Sequence edits in a minibinder against the transcriptional regulator MraZ from Caenispirillum salinarum

Target sequence: MLALFTGTHTNKVDKKGRVSVPAPFRATLSAQGFEGAWLFPNFTGAQCIEGCGAEFMKKLAAKIEESADPFSETEDDYTSLVFAESQQVAFDPEGRIIIPKAFMEFAGITERASFVGTANRFQIWEPEAREAYMAEKRAARAKTPPRLSARPTEGGMA

Starting binder sequence: SIDNLSKKEQKILKKFIDVFKFLAGKEEDGKATKKELLTFLKNAAKFGLSKEQYKEMKKIIEAYFS

Modelled complex:
Amino acid sequence: MLALFTGTHTNKVDKKGRVSVPAPFRATLSAQGFEGAWLFPNFTGAQCIEGCGAEFMKKLAAKIEESADPFSETEDDYTSLVFAESQQVAFDPEGRIIIPKAFMEFAGITERASFVGTANRFQIWEPEAREAYMAEKRAARAKTPPRLSARPTEGGMA
Amino acid sequence: SIDNLSKKEQKILKKFIDVFKFLAGKEEDGKATKKELLTFLKNAAKFGLSKEQYKEMKKIIEAYFS
Repeated sequence: MLALFTGTHTNKVDKKGRVSVPAPFRATLSAQGFEGAWLFPNFTGAQCIEGCGAEFMKKLAAKIEESADPFSETEDDYTSLVFAESQQVAFDPEGRIIIPKAFMEFAGITERASFVGTANRFQIWEPEAREAYMAEKRAARAKTPPRLSARPTEGGMA
Repeated sequence: SIDNLSKKEQKILKKFIDVFKFLAGKEEDGKATKKELLTFLKNAAKFGLSKEQYKEMKKIIEAYFS
């Protein structure tokens, strides 16, 4: 089965943070071996929750392990914190999850949540915040179209 | 520059950048900017990084890009 997360689905969130996961997303998550999802905050500028299944989490764990020093017994908490702050949320019998309160507050979610597929994972947004974010991104692209040197002046580590 | 960092700090920063690139979808072609890494750190701190860990990583990032 081609296991992608696609489309946008908006569902109501109850007072406990419980929300129905869209049926196609549940099917993809279950096919990856867990009746639920892993959630973590978007760390790259969007105020949304990232959601994924077991395949993405295995790849993330492998990425962290690639730099492991077998003789270093000190915890490198800085990068492992990203992994450790992911929250495993299981489906209830009706296919719902409970979004942790800290994630609800981070994303500004209160009454509705949009599940947005991003192929190998998905995002959970407050719907109006997503529209504002997308509008902001469209306006920024219109003002700084790519030419020859459209990147920031700050240096980067390759 | 990398010369501003101890070898331990270089290893910590490299791993931090690698995870950022994976999460941002920049593994193949992207460079991590100072602003992006500080944003990544700030967001991580909201979820359980100690104040000491935050300050230490911030110093590492700033020393590298100074």

All structures and effects described here come from computation, and none was measured experimentally.

Step 1 applies Asp18Asn + Tyr64Phe to the binder, and the pair is predicted to be harmless. In helix 1, Asp18 only grazes target Lys63 and Ser67, and Asn18 grazes just the serine. In helix 3, Tyr64 rests against target Met157, whereas Phe64, lacking the hydroxyl, has no lasting contact. With no net benefit, the starting design remains the parent sequence.

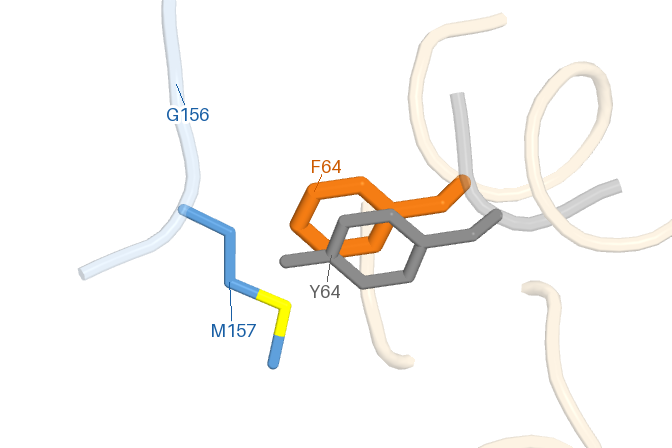
Tyr64Phe near target Gly156 and Met157, with the old side chain in gray, the new one in orange and target residues in blue. Dashes in these pictures mark polar contacts in a single prediction; some don't hold up in repeat predictions, and the text doesn't count them.

Step 2, Lys14Met, leaves predicted affinity about the same and is not retained. This helix 1 lysine only brushes target Met157, and the uncharged methionine finds no steady partner, suggesting that the position contributes little.

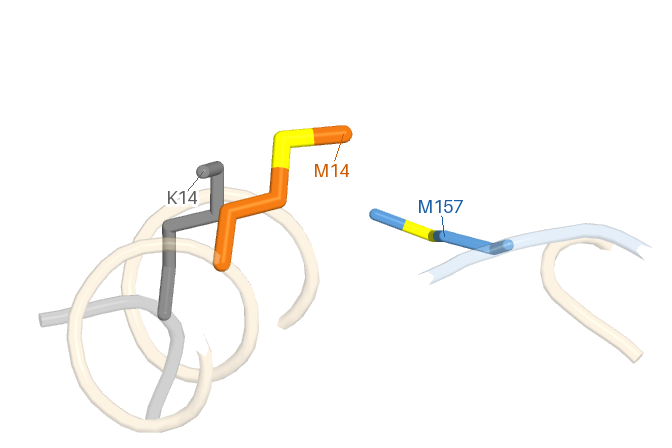
Lys14Met beside target Met157.

In step 3, Phe22Trp ranks lower and is discarded. Phe22, in helix 1, lies against target Phe56, Leu60, Lys59 and Lys63, a helical surface where the lysine stems can extend a hydrophobic patch. The tryptophan variant cannot be placed on the target reliably, so its contacts are unknown. The larger indole may be too bulky for the site.

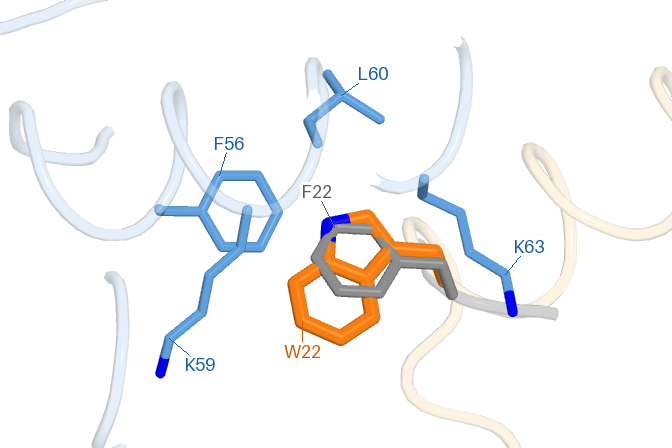
Phe22Trp with target Phe56, Lys59, Leu60 and Lys63.

Step 4 introduces Lys15Arg, with little change in rank. Lys15, in helix 1, packs against target Ile64, Ser67 and Thr79. Arginine instead meets target Ser67 and Ala68 and forms a salt bridge with Asp77. Meanwhile, binder Gln53 loses its hydrogen bond to that aspartate, and binder Glu56 comes close to the similarly charged target Asp76. Gains and losses may cancel, and the parent sequence stands.

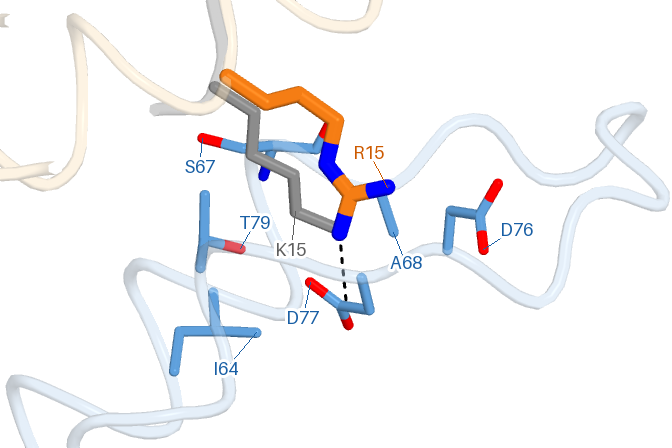
Lys15Arg among target Ile64, Ser67, Ala68, Asp76, Asp77 and Thr79.

Phe16Met, in step 5, is predicted to be harmless and is not carried forward. The helix 1 phenylalanine skims target Tyr78 and Thr79. The more flexible methionine settles against Tyr78, but binder Gln53 stops packing on that ring, so one contact appears to replace another.

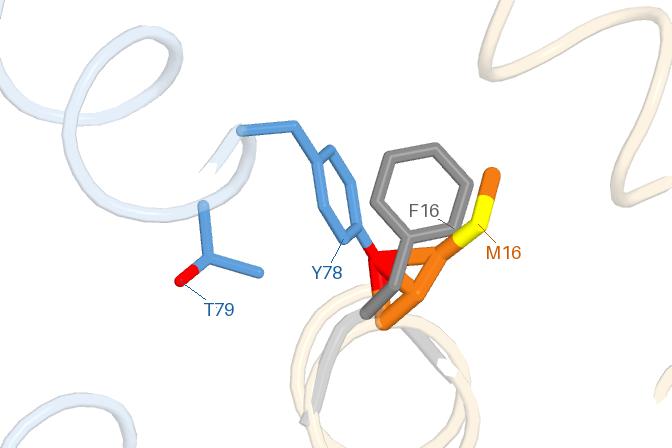
Phe16Met near target Tyr78 and Thr79.

Step 6 combines Phe22Leu + Asp29Glu and is expected to enhance affinity. Leu22 covers the same target residues as the phenylalanine (Phe56, Lys59, Leu60 and Lys63), while loop residue 29 has no steady contact in either form. Salt bridges appear from binder Lys8, Lys15 and Glu27 to target Asp76, Asp77 and Lys59, respectively, and binder Gln53 loses its hydrogen bond to Asp77. A smaller hydrophobic side chain might let helix 1 seat better, although this step alone cannot separate the edits. Both enter the parent sequence.

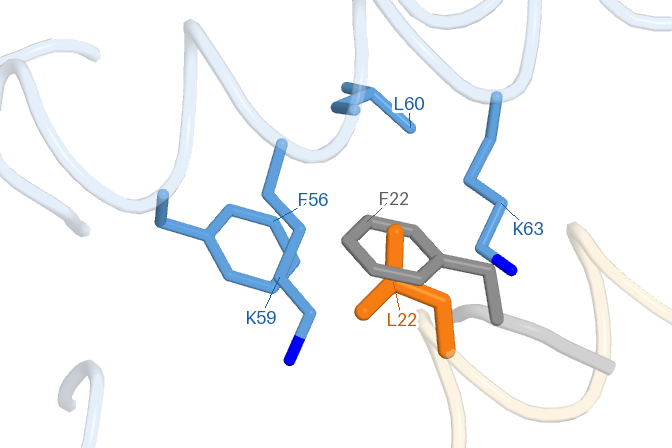
Phe22Leu against target Phe56, Lys59, Leu60 and Lys63.

With Lys11Leu in step 7, predicted binding is essentially unchanged. In the current parent sequence, this helix 1 lysine makes only glancing contact with target Ala68 and Asp69. Leucine packs against Asp69, a poor partner for a hydrocarbon side chain, and binder Ala24 loses contact with target Thr44. Lys11 is kept.

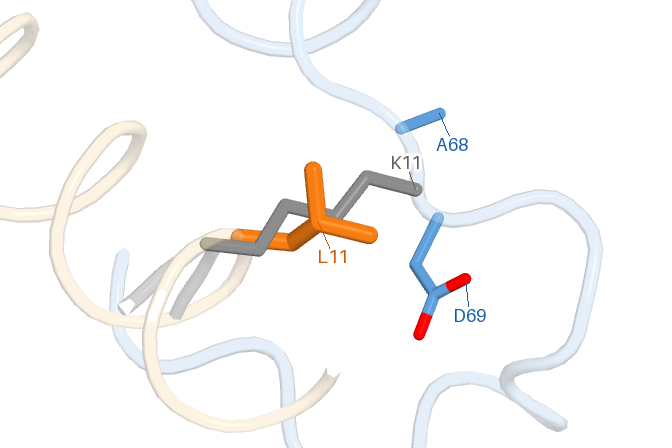
Lys11Leu beside target Ala68 and Asp69.

Step 8, Leu22Val, ranks level with the parent sequence. The shorter valine still reaches target Phe56, Lys59, Leu60 and Lys63. Binder Leu23 shifts from target Phe56 to Leu60, binder Val19 and Lys14 gain packing on target Ile64 and Met157, and binder Ala24 leaves target Thr44. The site seems to accept either aliphatic residue, and Leu22 stays.

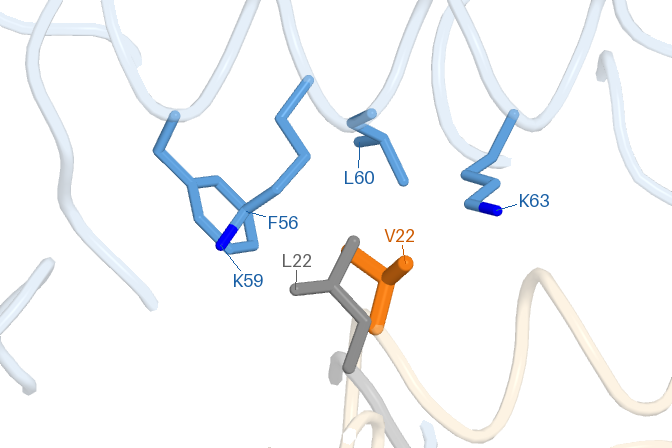
Leu22Val against target Phe56, Lys59, Leu60 and Lys63.

In step 9, Lys11Arg is predicted to be harmless and is not adopted. Where lysine skims target Ala68 and Asp69, the longer arginine reaches target Glu75 to form a salt bridge. The bridge between binder Lys8 and target Asp76 disappears, which may offset the gain.

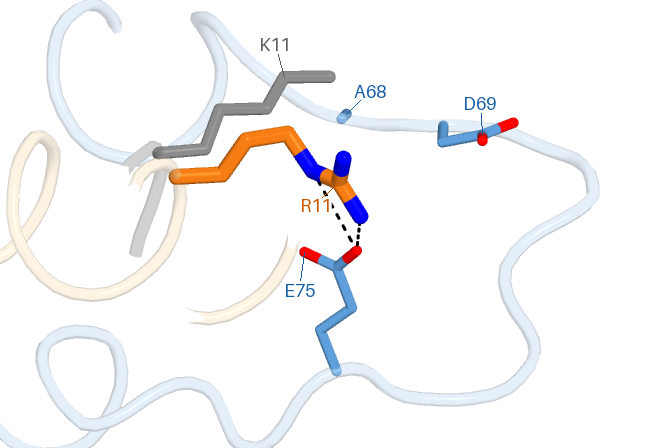
Lys11Arg with target Ala68, Asp69 and Glu75.

Step 10 makes the edit Asn43Glu, and predicted affinity is higher. In helix 2, Asn43 lies against target Phe43 and hydrogen bonds to its backbone, whereas glutamate keeps only the packing. Binder Lys14 gains contact with target Met157, but the bridge from binder Lys15 to target Asp77 and the contact of binder Ala24 with target Thr44 are lost. These changes do not readily explain the improvement, though glutamate is generally better suited to a helix than asparagine. Glu43 joins the parent sequence.

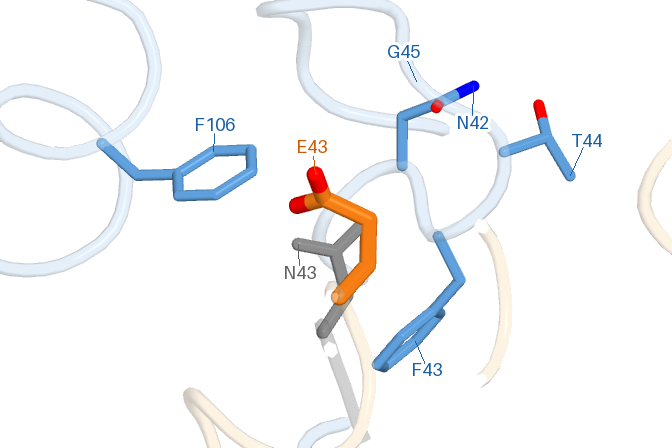
Asn43Glu beside target Asn42, Phe43, Thr44, Gly45 and Phe106.

Phe40Met, in step 11, is predicted to be harmful and is dropped. Both side chains pack from helix 2 onto target Phe43, but binder Ile2, Gln10 and Lys14 all lose contact with target Met157. A rigid aromatic ring may brace against the target's phenylalanine, and hold the binder in position, better than a flexible chain does.

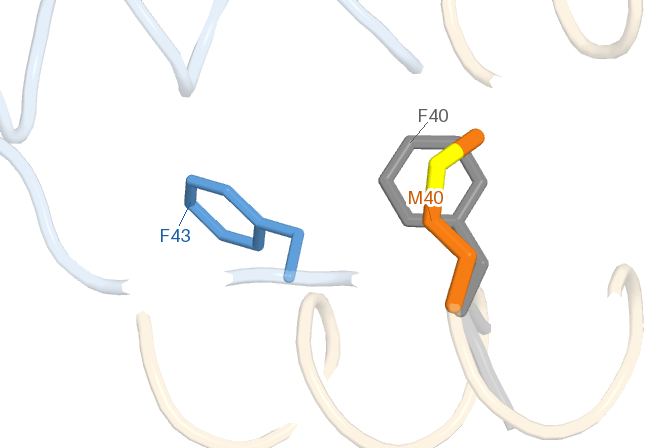
Phe40Met against target Phe43.

Step 12 introduces Glu43Arg, and predicted binding is stronger. Glutamate packs only on target Phe43. Arginine also lies against target Gly45 and Phe106 and hydrogen bonds to the backbone of target Asn42, Gly45 and Ala46. Its long stem and guanidinium donors plausibly suit a loop offering both aromatic surface and backbone carbonyls. Binder Val19 and Lys46 gain packing on target Lys63 and Phe106, while binder Leu23 leaves target Phe43 and binder Tyr64 loses a hydrogen bond to the target Met157 backbone. Arg43 is carried forward.

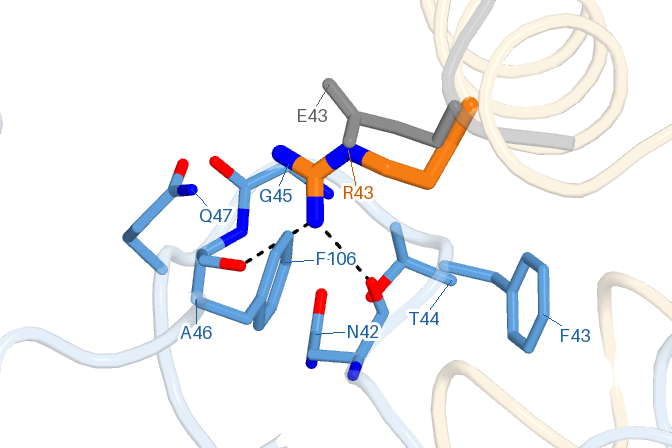
Glu43Arg with the target loop from Asn42 to Gln47 and target Phe106.

Step 13 applies Lys15Arg to this updated parent sequence, and the variant ranks lower. Lys15 now packs on target Ile64 and hydrogen bonds to its backbone. Arginine keeps that bond, trades the packing for target Ser67 and forms a salt bridge with target Asp77, while binder Asp18 no longer sits near the like charge of target Glu66. A similar trade cost nothing in step 4, so the contacts leave the decline unexplained, and the effect appears to depend on the surrounding sequence. Lysine is retained.

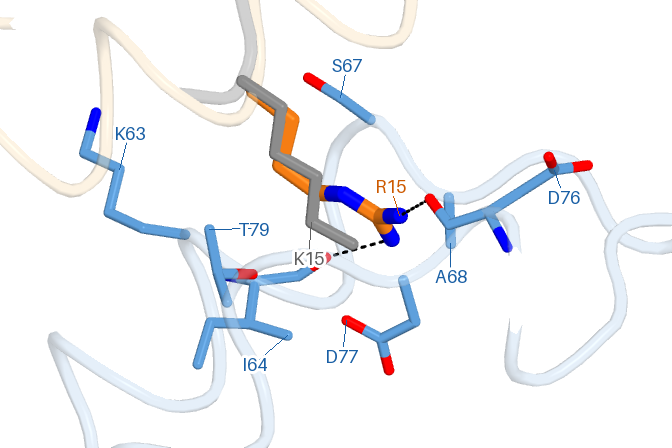
Lys15Arg among target Lys63, Ile64, Ser67, Ala68, Asp76, Asp77 and Thr79.

In step 14, Gln10Gly has no appreciable effect on predicted affinity and is set aside. This helix 1 position is only at the fringe of target Met157 with or without a side chain. Binder Leu49 loses contact with target Leu81 at no evident cost.

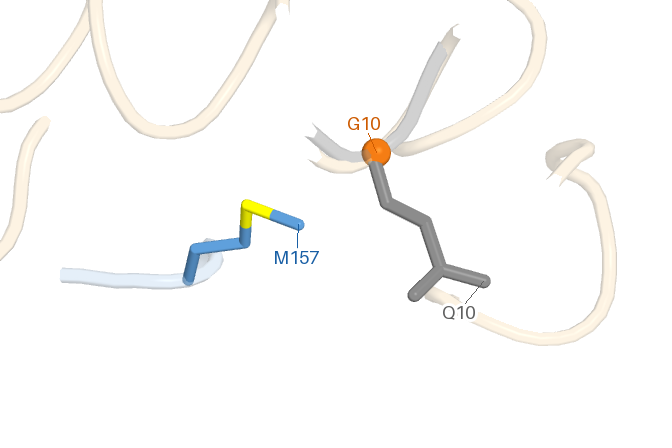
Gln10Gly near target Met157.

Step 15, Gly25Ala + Ala32Val, is expected to reduce affinity sharply and is rejected. Both positions lie in the loop after helix 1. Residue 25 grazes target Arg121 before and after, and residue 32 moves its faint contact from target Gly155 to Gly156. Binder Lys46 leaves target Phe106, while binder Lys15, Leu23 and Arg43 gain contacts with target Asp77, Phe43 and Gln47, respectively. None of this accounts for so large a drop. The loop may need glycine's backbone freedom or lack room for valine, but neither edit is tested alone.

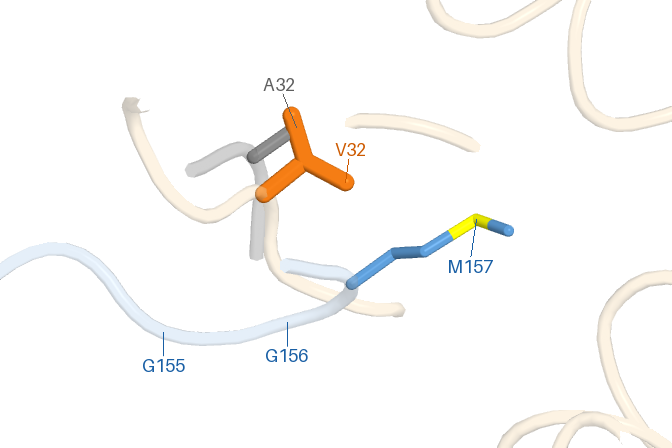
Ala32Val near target Gly155, Gly156 and Met157.

Lys14Glu, in step 16, is predicted to be harmless, and the parent sequence is unchanged. The slight contact of lysine with target Met157 disappears, as does the packing of binder Leu49 on target Leu81. Together with the methionine variant, this charge reversal suggests that the target is largely indifferent to position 14.

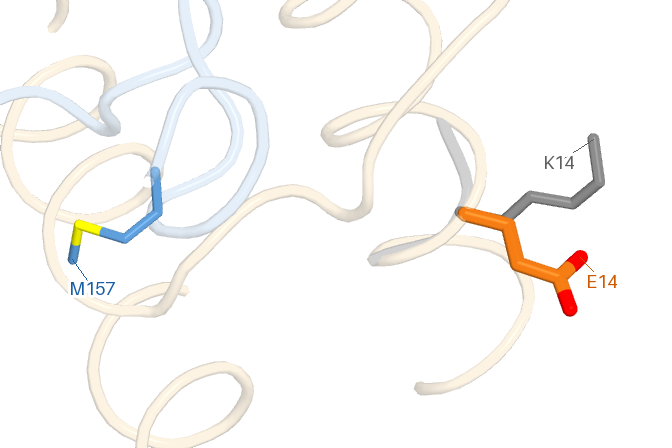
Lys14Glu beside target Met157.

Step 17, Glu29Asp, ranks about the same, so Glu29 stays. Neither acidic side chain holds a target contact. Elsewhere, binder Gln53 gains a hydrogen bond to the target Thr74 backbone, and binder Glu56 approaches the like charge of target Asp76. Because this reverses part of step 6 without penalty, Phe22Leu is the likelier source of that earlier gain.

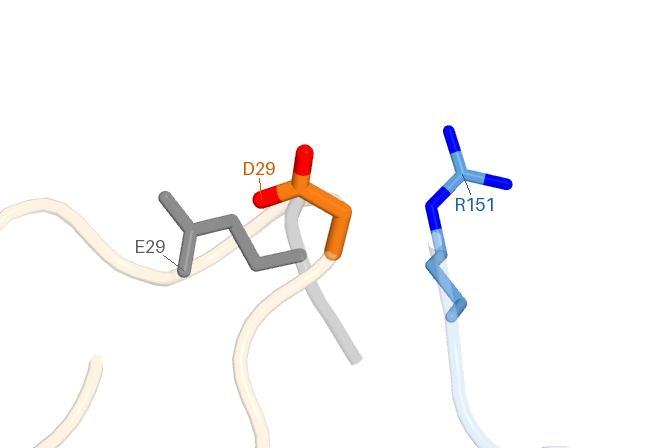
Glu29Asp shown with target Arg151.

The best design is the one from step 12, which carries Phe22Leu + Asp29Glu + Asn43Arg relative to the start. It ranks far higher than the starting design, and its interface is predicted with confidence.

Final binder sequence: SIDNLSKKEQKILKKFIDVFKLLAGKEEEGKATKKELLTFLKRAAKFGLSKEQYKEMKKIIEAYFS

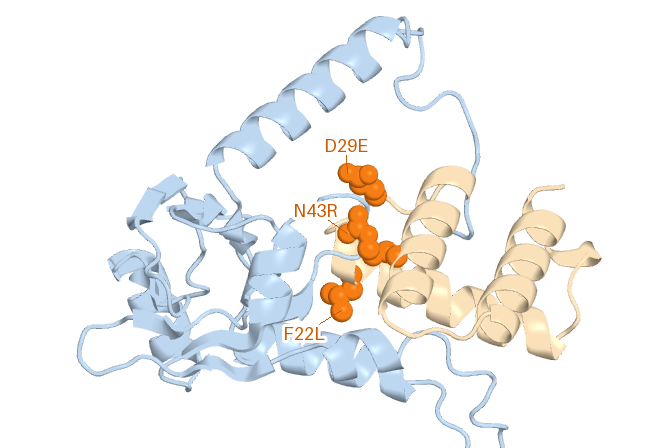
The final complex, with the target in pale blue, the binder in pale orange and side chains that differ from the start as orange spheres.

Against MraZ, the predictions favor a modestly sized aliphatic side chain, leucine or valine, at binder position 22, facing the target surface around Phe56 and Leu60. They favor arginine at position 43, where it can hydrogen bond to the backbone of the target loop from Asn42 to Ala46, and phenylalanine over methionine at position 40, against target Phe43. Lysine is preferred at position 15, beside target Ile64. Unedited hydrophobic residues also carry the modelled interface: binder Leu23 on target Phe40 and Val82, binder Phe47 on target Pro41, Phe43 and Phe106, and binder Ile12, Leu49 and Met57 around target Tyr78.

Binder positions 10, 11, 14 and 29 tolerate the substitutions tried, and a new salt bridge from position 11 or 15 brings no predicted gain. The predictions argue against tryptophan at position 22, methionine at 40, arginine at 15 in the final design and, most strongly, enlarging loop residues Gly25 and Ala32 together.